The target is large ribosomal subunit protein uL22 from Lawsonia intracellularis.

Target sequence: MESKACAKFIRVSPRKARLIASNVKGKTVELAMNILKFTPNKSAGIILGVMRSALANAEHNAKLDVDTLIVKEVIVNEGPTWKRFMPRAQGRATHIRKRSSHISVVLSEGQE

Starting antibody Fv, numbered sequentially along each chain: VH: QVQLQESGPGLVKPSQTLSLTCSFSGFSLSTSRDIVGWIRQPSGKGLEWLAHINWRDRKYYNPSLKSRLTISKDTSKNQVSLKITSVTAADTAVYFCARGSSVRRYFDSWGQGTLVTVSS VL: DIQMTQSTSSLSASVGDRVTITCRASQSIVFFLNWYQQKPGKAVKLLIYWADRLQSGVPSRFSGSGSGTDYTLTISSLQQEDFATYFCQQHFERRYTFGQGTKLEIK

Here is the predicted structure of the unmutated complex.
């Protein structure tokens, strides 16, 4: 009774993505997408894309009532962390961390 | 393979009820995730959505016309019907039925349309 | 109620031209916008759904773009068969509103 989509190895921090996720959980898919569209950051745009994919996947479930879909879950798991080095003055380099996330959206039937 | 055909009275007198029937083939509204909707077009004007019905019998109406509209389906006959009460000359139009997607909410297969004229 | 405005009611162009047709929503519809083509004597044809997805069987010279309130349909190299009326249609909240149409005519 669910429709899902996932995007893996996304170069956004899990903390930022989870903050956005909390704003849309439990809302209708249309309201959630509108919230994400007017949230000006990278995580919101990526979650919107995953949510659009989850909505498209709903067509393949003949028992799912798509007219009542809500955002059941937006799951953000930590992905690999990459170390990059950044050139600095006087020939020294500094290692910086590049975090990644796995983002899943689960849509389910809501109340009528 | 998908085909839709509108059937209507052609001419209706003011204040009467206009009844339209959409007969379709190539899909079923009882076992598919499709919708069937009604759209009209007055001569030389744009398209106006009237109503649609889904496979679970959920009904959606244009709010400006809702009090006058009734949509229903007969899945055993592959038919969707629309009634418009208290018609006036403003209801003169070509009436289309169309199949669409519940998910993507488009109308991808349209009938040819049937002209209904409201005149004394 | 969400109003859809196509600011240009008629547009003249020549075969081979790049043509853009615009559509604006009175409030955000995210990307819930479709484009249709209507020719006299022919069934209405879906071209683009969800703002930028090309319907199967539609030539690749058609493309859609936009999000939020502002949307465009582009024909990259106009062909003789493309002279028609084009409608945008929103479907946010399972209510459907069409733009008034843009008629594309031979110059």
């Amino acid at each position: 009774m669910e429709s899902k989509a996932c995007a893996k190895f996304i170069r956004v921090s899990p903390r930022k993505a989870r903050l956005i996720a909390s704003n849309v959980k439990g809302k209708t898919v249309e309201l959630a997408m509108n919230i994400l569209k007017f949230t000006p950051n990278k995580s919101a745009g990526i979650i919107l894309g995953v949510m659009r994919s989850a909505l498209a996947n709903a067509e393949h479930n003949a028992k799912l009532d798509v007219d009542t879909l809500i955002v059941k879950e937006v799951i953000v798991n930590e992905g690999p962390t990459w170390k990059r080095f950044m050139p600095r003055a006087q020939g020294r380099a500094t290692h910086i961390r590049k975090r990644s996330s796995h983002i899943s959206v689960v849509l389910s039937e809501g109340q009528e | 393979q998908v085909q839709l055909q509108e059937s209507g009275p052609g001419l209706v007198k003011p204040s009467q009820t206009l009844s339209l029937t959409c007969s379709f083939s190539g899909f079923s509204l009882s076992t598919s995730r499709d919708i069937v909707g009604w759209i009209r077009q007055p001569s030389g004007k744009g398209l106006e959505w009237l109503a649609h019905i889904n496979w679970r019998d959920r009904k959606y109406y244009n709010p400006s016309l809702k009090s006058r509209l009734t949509i229903s389906k007969d899945t055993s006959k592959n038919q969707v019907s629309l009634k418009i009460t208290s018609v006036t000359a403003a209801d003169t139009a070509v009436y289309f039925c169309a199949r669409g997607s519940s998910v993507r909410r488009y109308f991808d297969s349209w009938g040819q349309g049937t002209l209904v004229t409201v005149s004394s | 109620d969400i109003q859809m405005t196509q600011s240009t009611s008629s547009l003249s162009a020549s075969v081979g031209d790049r043509v853009t047709i615009t559509c604006r929503a009175s409030q955000s519809i995210v990307f819930f916008l479709n484009w249709y083509q209507q020719k006299p004597g022919k069934a209405v044809k879906l071209l683009i759904y969800w703002a930028d997805r090309l319907q199967s069987g539609v030539p690749s010279r058609f493309s859609g773009s936009g999000s939020g309130t502002d949307y465009t349909l582009t024909i990259s190299s106009l062909q003789q068969e493309d002279f028609a009326t084009y409608f945008c249609q929103q479907h946010f909240e399972r209510r459907y509103t069409f733009g008034q149409g843009t008629k594309l005519e031979i110059k």

All structures and binding effects here are computed, and it would take experiments to confirm them.

Light D52 in CDR-L2 forms a salt bridge with target R52. Does light D52->Y leave predicted binding intact?

No, it is predicted to impair binding severely. The variant has no reliable placement on the target, so its contacts are unknown. Tyrosine removes the negative charge facing target R52, which may matter all the more with positively charged light R53 nearby. The starting design remains the reference, the best design so far, on which each round builds.

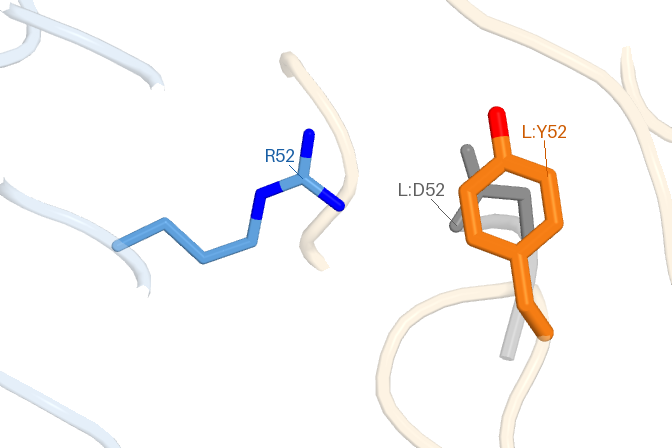
Light D52->Y beside target R52, with the old side chain gray, the new one orange and the target residue blue. In every panel, a dashed line is a polar contact in that particular model; some don't hold up in repeat predictions, and the text doesn't count them.

Light W50, also in CDR-L2, rests against target R52, L55 and A56 and has a backbone hydrogen bond with that arginine. What's the verdict on light W50->D?

Unfavorable: predicted binding is much weaker, and no clear bound arrangement emerges. A small, charged aspartate probably cannot cover this partly nonpolar stretch of helix as the broad tryptophan ring does.

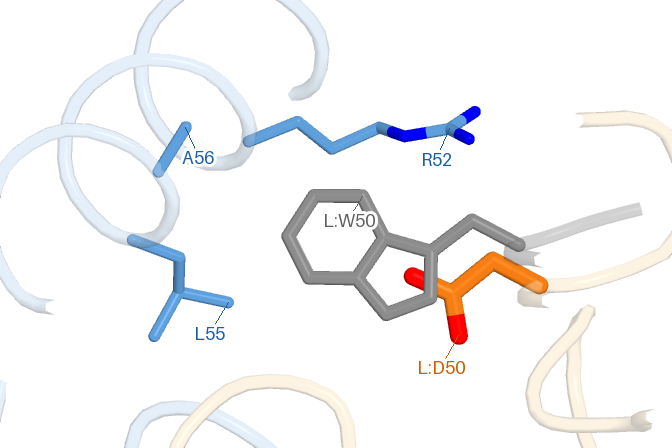
Light W50->D with target R52, L55 and A56.

Heavy V103 in CDR-H3 nestles among target L55, A58, E59 and V66. Is the heavy V103->F variant expected to hold onto the target as well as before?

No, it is expected to hold on less well, and how it would sit is uncertain. Both side chains are hydrophobic, so the likely trouble is fitting a ring into a space suited to valine. The valine stays.

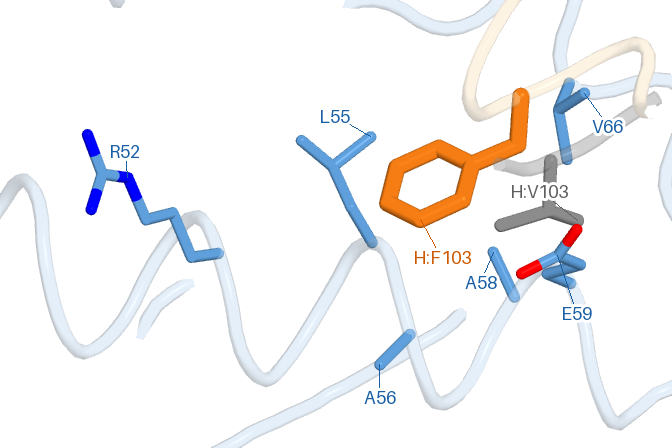
Heavy V103->F among target L55, A58, E59 and V66.

Light F31 in CDR-L1 lies against target M33 and R52, while light W50 covers target R52, L55 and A56. Could you tell me whether light F31->N + light W50->Y improves predicted affinity?

No, predicted affinity drops sharply, with no dependable structure to inspect. Losing one aromatic ring and shrinking another plausibly removes much of the packing around target R52, though this round cannot separate the two edits. Neither is kept.

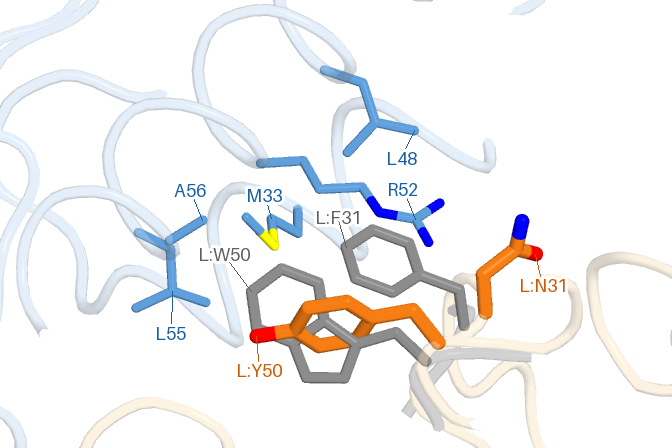
Light F31->N + light W50->Y, overlaid on the reference pose, with target M33, R52, L55 and A56.

If I may ask, does light W50->Q, which replaces the ring lying on target R52, L55 and A56, reduce the modelled hold?

Yes, the modelled hold is greatly reduced, and the variant's position is unresolved. Glutamine is neutral and longer than aspartate, so negative charge alone is unlikely to explain the earlier loss here. The missing ring is the common factor, and the reference keeps it.

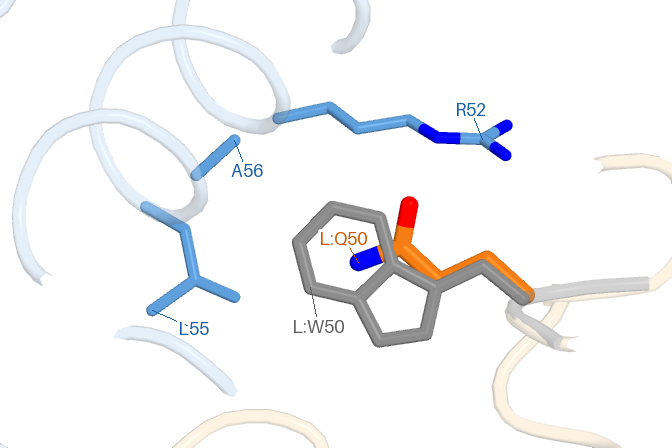
Light W50->Q, overlaid on the reference pose, with target R52, L55 and A56.

Light E93 in CDR-L3 only grazes target E30. Does light E93->M leave predicted binding intact?

Yes, and predicted binding improves, making this the new reference. Methionine lies against target E30 and has a backbone hydrogen bond with it. Light F92 gains contact with target N34, although heavy Y60 and V103 lose their packing against target D67 and L55, respectively. Removing one of two neighboring negative charges probably lets the loop settle against the helix.

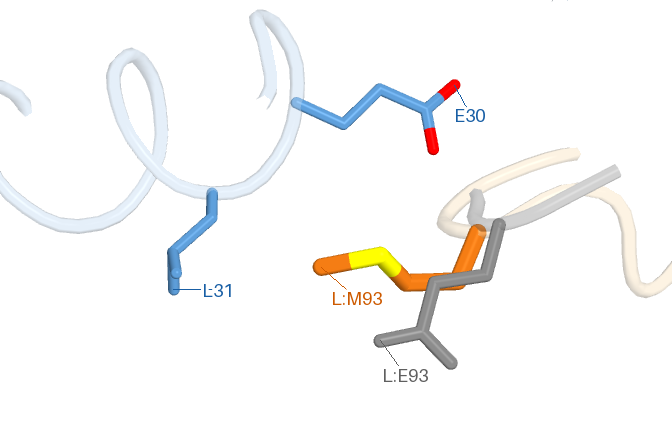
Light E93->M with target E30 and L31.

In this reference, light D52 still pairs with target R52. What's the verdict on light D52->Y in the new setting?

Unfavorable: computed binding is again much weaker, with no trustworthy placement. The gain in CDR-L3 apparently cannot make up for losing this salt bridge, so the aspartate stays.

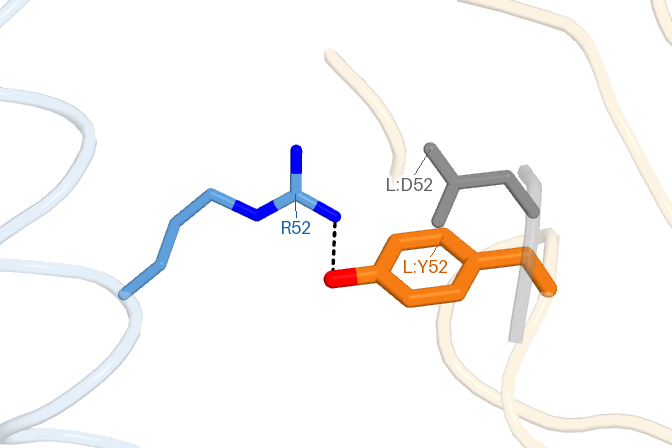
Light D52->Y next to target R52.

Light R94 in CDR-L3 forms salt bridges with target E30 and D67, leans on the latter, and hydrogen-bonds to the backbone of target V66 and D67. Is the light R94->Y variant expected to hold on as well as the reference?

No, its predicted hold is weaker, and the edit is dropped. Tyrosine still touches and hydrogen-bonds to target D67, but both salt bridges go, and heavy R58 stops packing against that aspartate. A neutral ring seems a poorer match for this acidic patch.

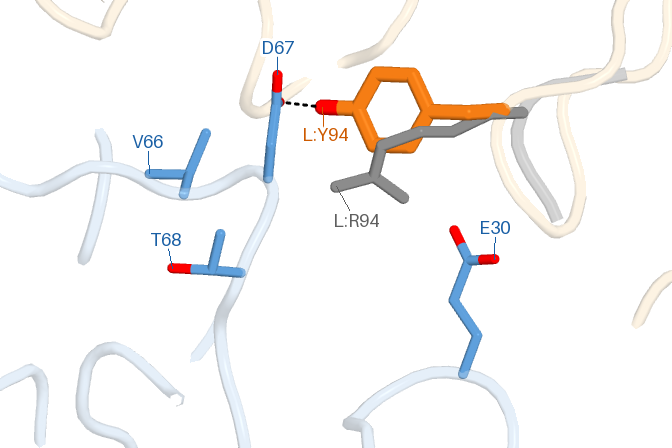
Light R94->Y with target E30, V66, D67 and T68.

Heavy N54 in CDR-H2 hydrogen-bonds to target D67. Would you tell me whether heavy N54->R improves computed affinity?

No, computed affinity falls steeply, and the bound arrangement is unclear. A positive charge should suit an aspartate, but arginine may be too long for the space that asparagine occupies. The reference is unchanged.

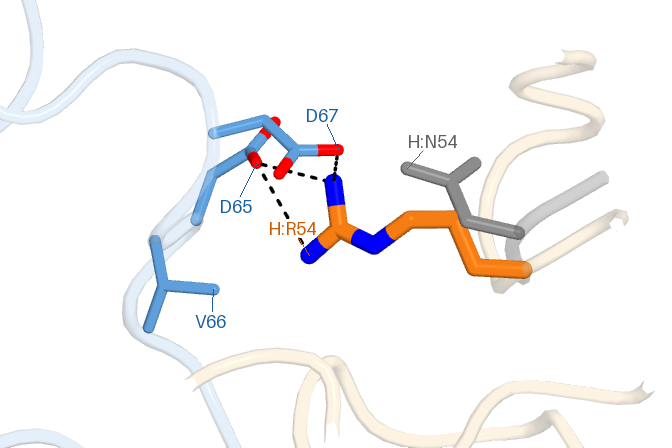
Heavy N54->R with target D65, V66 and D67.

Heavy R33 in CDR-H1 hydrogen-bonds to the backbone of target loop residues N61 and L64, and heavy N54 to target D67. Does heavy R33->N + heavy N54->R reduce the predicted hold?

Yes, the predicted hold is reduced, though less than with heavy N54->R alone. Heavy N33 touches target V66, and heavy R54 forms salt bridges with target D65 and D67. Heavy S102 gains a hydrogen bond to target D67 and heavy V103 regains target L55, while heavy R56 loses its packing against target D65. Shortening heavy R33 may make room for the new arginine, but the pair still trails the reference and is set aside.

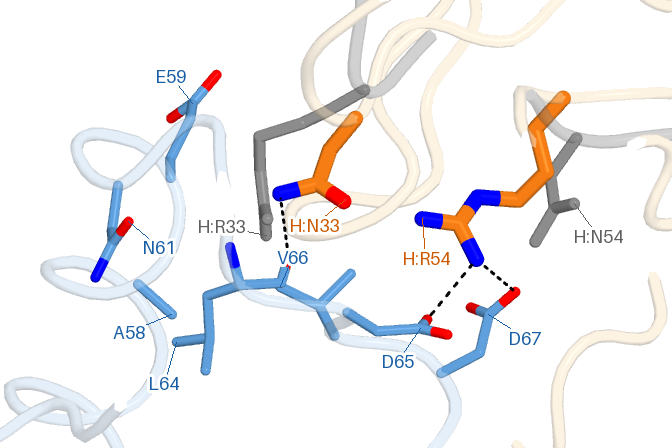
Heavy R33->N + heavy N54->R with target N61, L64, D65, V66 and D67.

Light W50 continues to cover target R52, L55 and A56. Does light W50->N leave modelled binding intact?

No, modelled binding is badly impaired, and no contacts can be assigned with confidence. Like aspartate and glutamine, asparagine is smaller and more polar than tryptophan, which again suggests that this site needs a broad nonpolar face. Tryptophan stays.

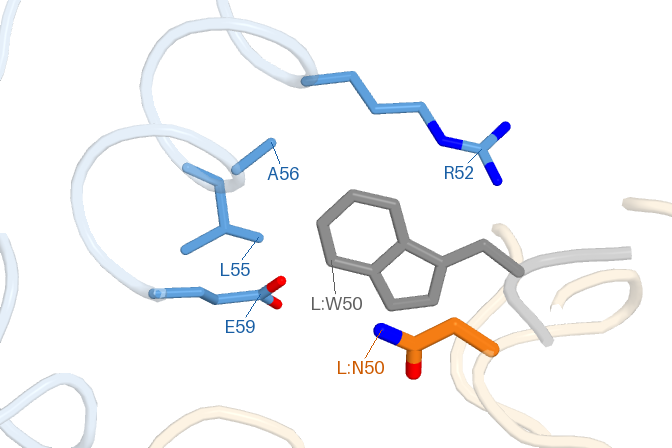
Light W50->N with target R52, L55, A56 and E59.

Heavy R56 in CDR-H2 lies against target D65 and heavy R104 in CDR-H3 against target E59, each forming a salt bridge. What's the verdict on heavy R56->K + heavy R104->Y?

Favorable: predicted binding is stronger, and both edits enter the reference. Lysine still touches target D65, and tyrosine lies across target A56 and E59, although neither salt bridge survives. Heavy S101 gains a hydrogen bond to target E59, and heavy V103 gains contact with target L55 and A58. A closer fit of CDR-H3 along the helix may explain the gain, but neither edit can be credited alone.

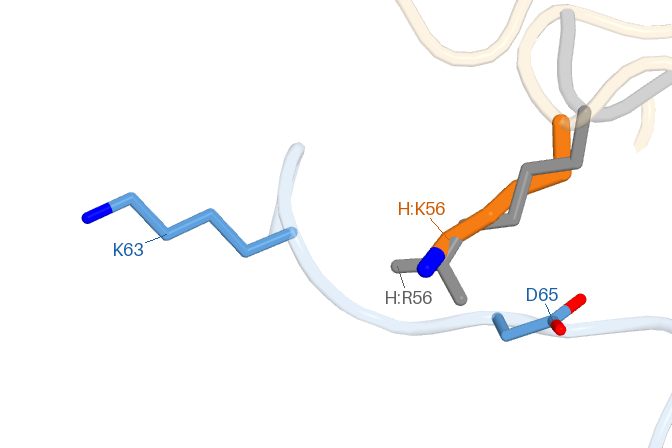
Heavy R56->K with target K63 and D65.

Heavy R105 in CDR-H3 forms salt bridges with target E30 and D67. Is the heavy R105->Q variant expected to hold on as well as before?

Yes, it is expected to hold on even better, and it becomes the reference. Glutamine hydrogen-bonds to target E30, while light R94 loses a hydrogen bond to the backbone of target D67. These contacts do not explain the gain; perhaps a smaller, neutral side chain is easier to bury here.

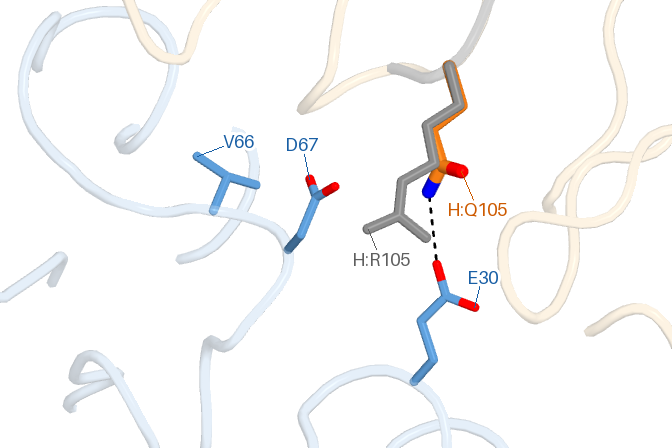
Heavy R105->Q with target E30, V66 and D67.

Heavy Q105 now hydrogen-bonds to target E30. Could you say whether heavy Q105->L improves predicted affinity?

No, predicted affinity drops, so glutamine is kept. Leucine scarcely reaches target E30, and heavy S101 loses its hydrogen bond to target E59, though heavy R58 gains packing against target D67. Together with the previous round, this suggests that the position benefits from a hydrogen-bond donor without needing a charge.

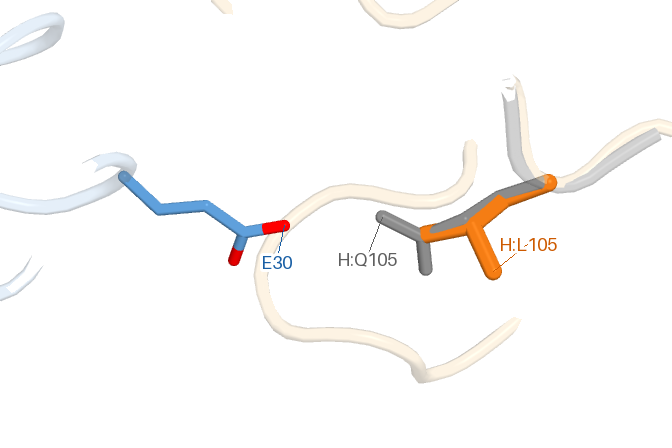
Heavy Q105->L beside target E30.

Heavy S102 in CDR-H3 just brushes target V66 and D67, while light M93 now touches target L31 and keeps its backbone hydrogen bond with target E30. May I ask whether heavy S102->D + light M93->I reduces the modelled hold?

Yes, the modelled hold is greatly reduced, with no convincing bound structure. The new aspartate may repel target D67, and branched isoleucine may fit less well than flexible methionine. Either or both could be responsible, and neither is carried forward.

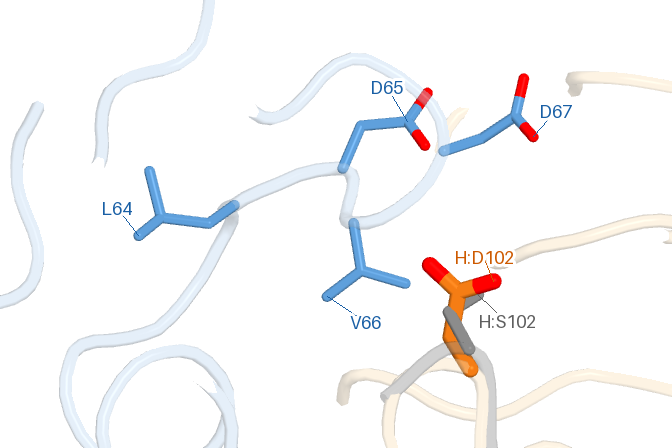
Heavy S102->D with target L64, D65, V66 and D67.

Heavy Y104 rests on target A56 and E59, and light R94 presses against target D67 in a salt bridge. Does heavy Y104->R + light R94->G leave predicted binding intact?

No, predicted binding is severely impaired, and the variant cannot be placed reliably. The pair removes an aromatic surface and swaps a charge partner of target D67 for flexible glycine. Both losses could matter, but their shares are unknown. The reference stands.

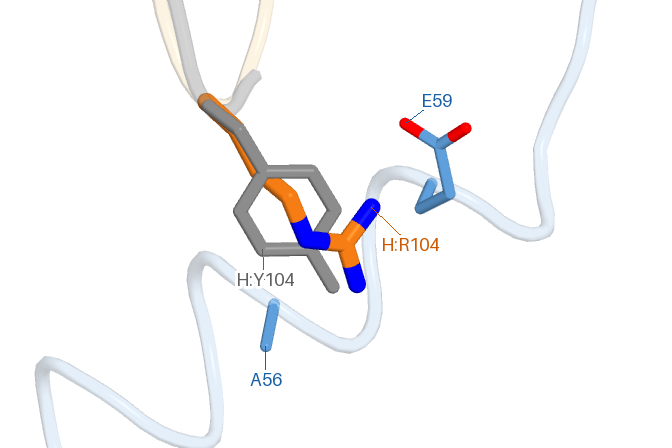
Heavy Y104->R, overlaid on the reference pose, with target A56 and E59.

Which design comes out best overall?

It carries light E93->M + heavy R56->K + heavy R104->Y + heavy R105->Q, and is predicted to bind far better than the starting design.

Its sequence: VH: QVQLQESGPGLVKPSQTLSLTCSFSGFSLSTSRDIVGWIRQPSGKGLEWLAHINWKDRKYYNPSLKSRLTISKDTSKNQVSLKITSVTAADTAVYFCARGSSVYQYFDSWGQGTLVTVSS VL: DIQMTQSTSSLSASVGDRVTITCRASQSIVFFLNWYQQKPGKAVKLLIYWADRLQSGVPSRFSGSGSGTDYTLTISSLQQEDFATYFCQQHFMRRYTFGQGTKLEIK

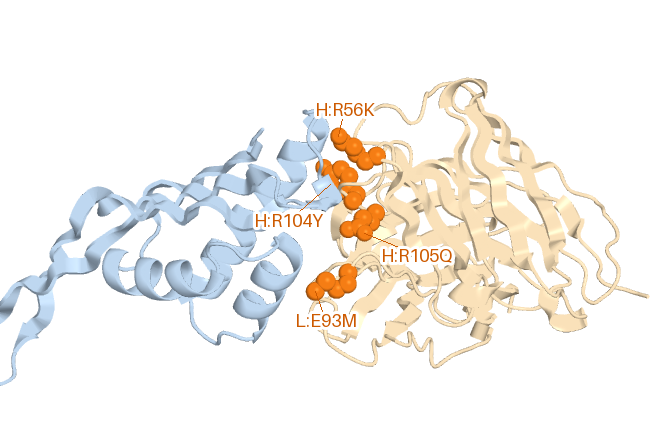
The whole final complex, with the target pale blue, the binder pale orange and the side chains that differ from the start as orange spheres.

What does this target want from a binder?

The predictions favor well-fitted packing along the target helix from R52 to E59: tryptophan at light 50, compact valine at heavy 103 and, on the evidence of paired edits, tyrosine at heavy 104. Light F31 and F32 extend the modelled aromatic surface over target M33. Selected charge pairs are also favored, namely light D52 with target R52 and light R94 with target D67, which also takes a hydrogen bond from the small heavy N54. Near target E30, neutral side chains do well, with methionine at light 93 and hydrogen-bonding glutamine at heavy 105.

The predictions argue against smaller polar residues at light 50, extra bulk at heavy 54 or 103, an acid at light 93, and giving up the charges at light 52 or 94. More salt bridges do not guarantee stronger predicted binding on this surface, where fit appears to count as much as charge.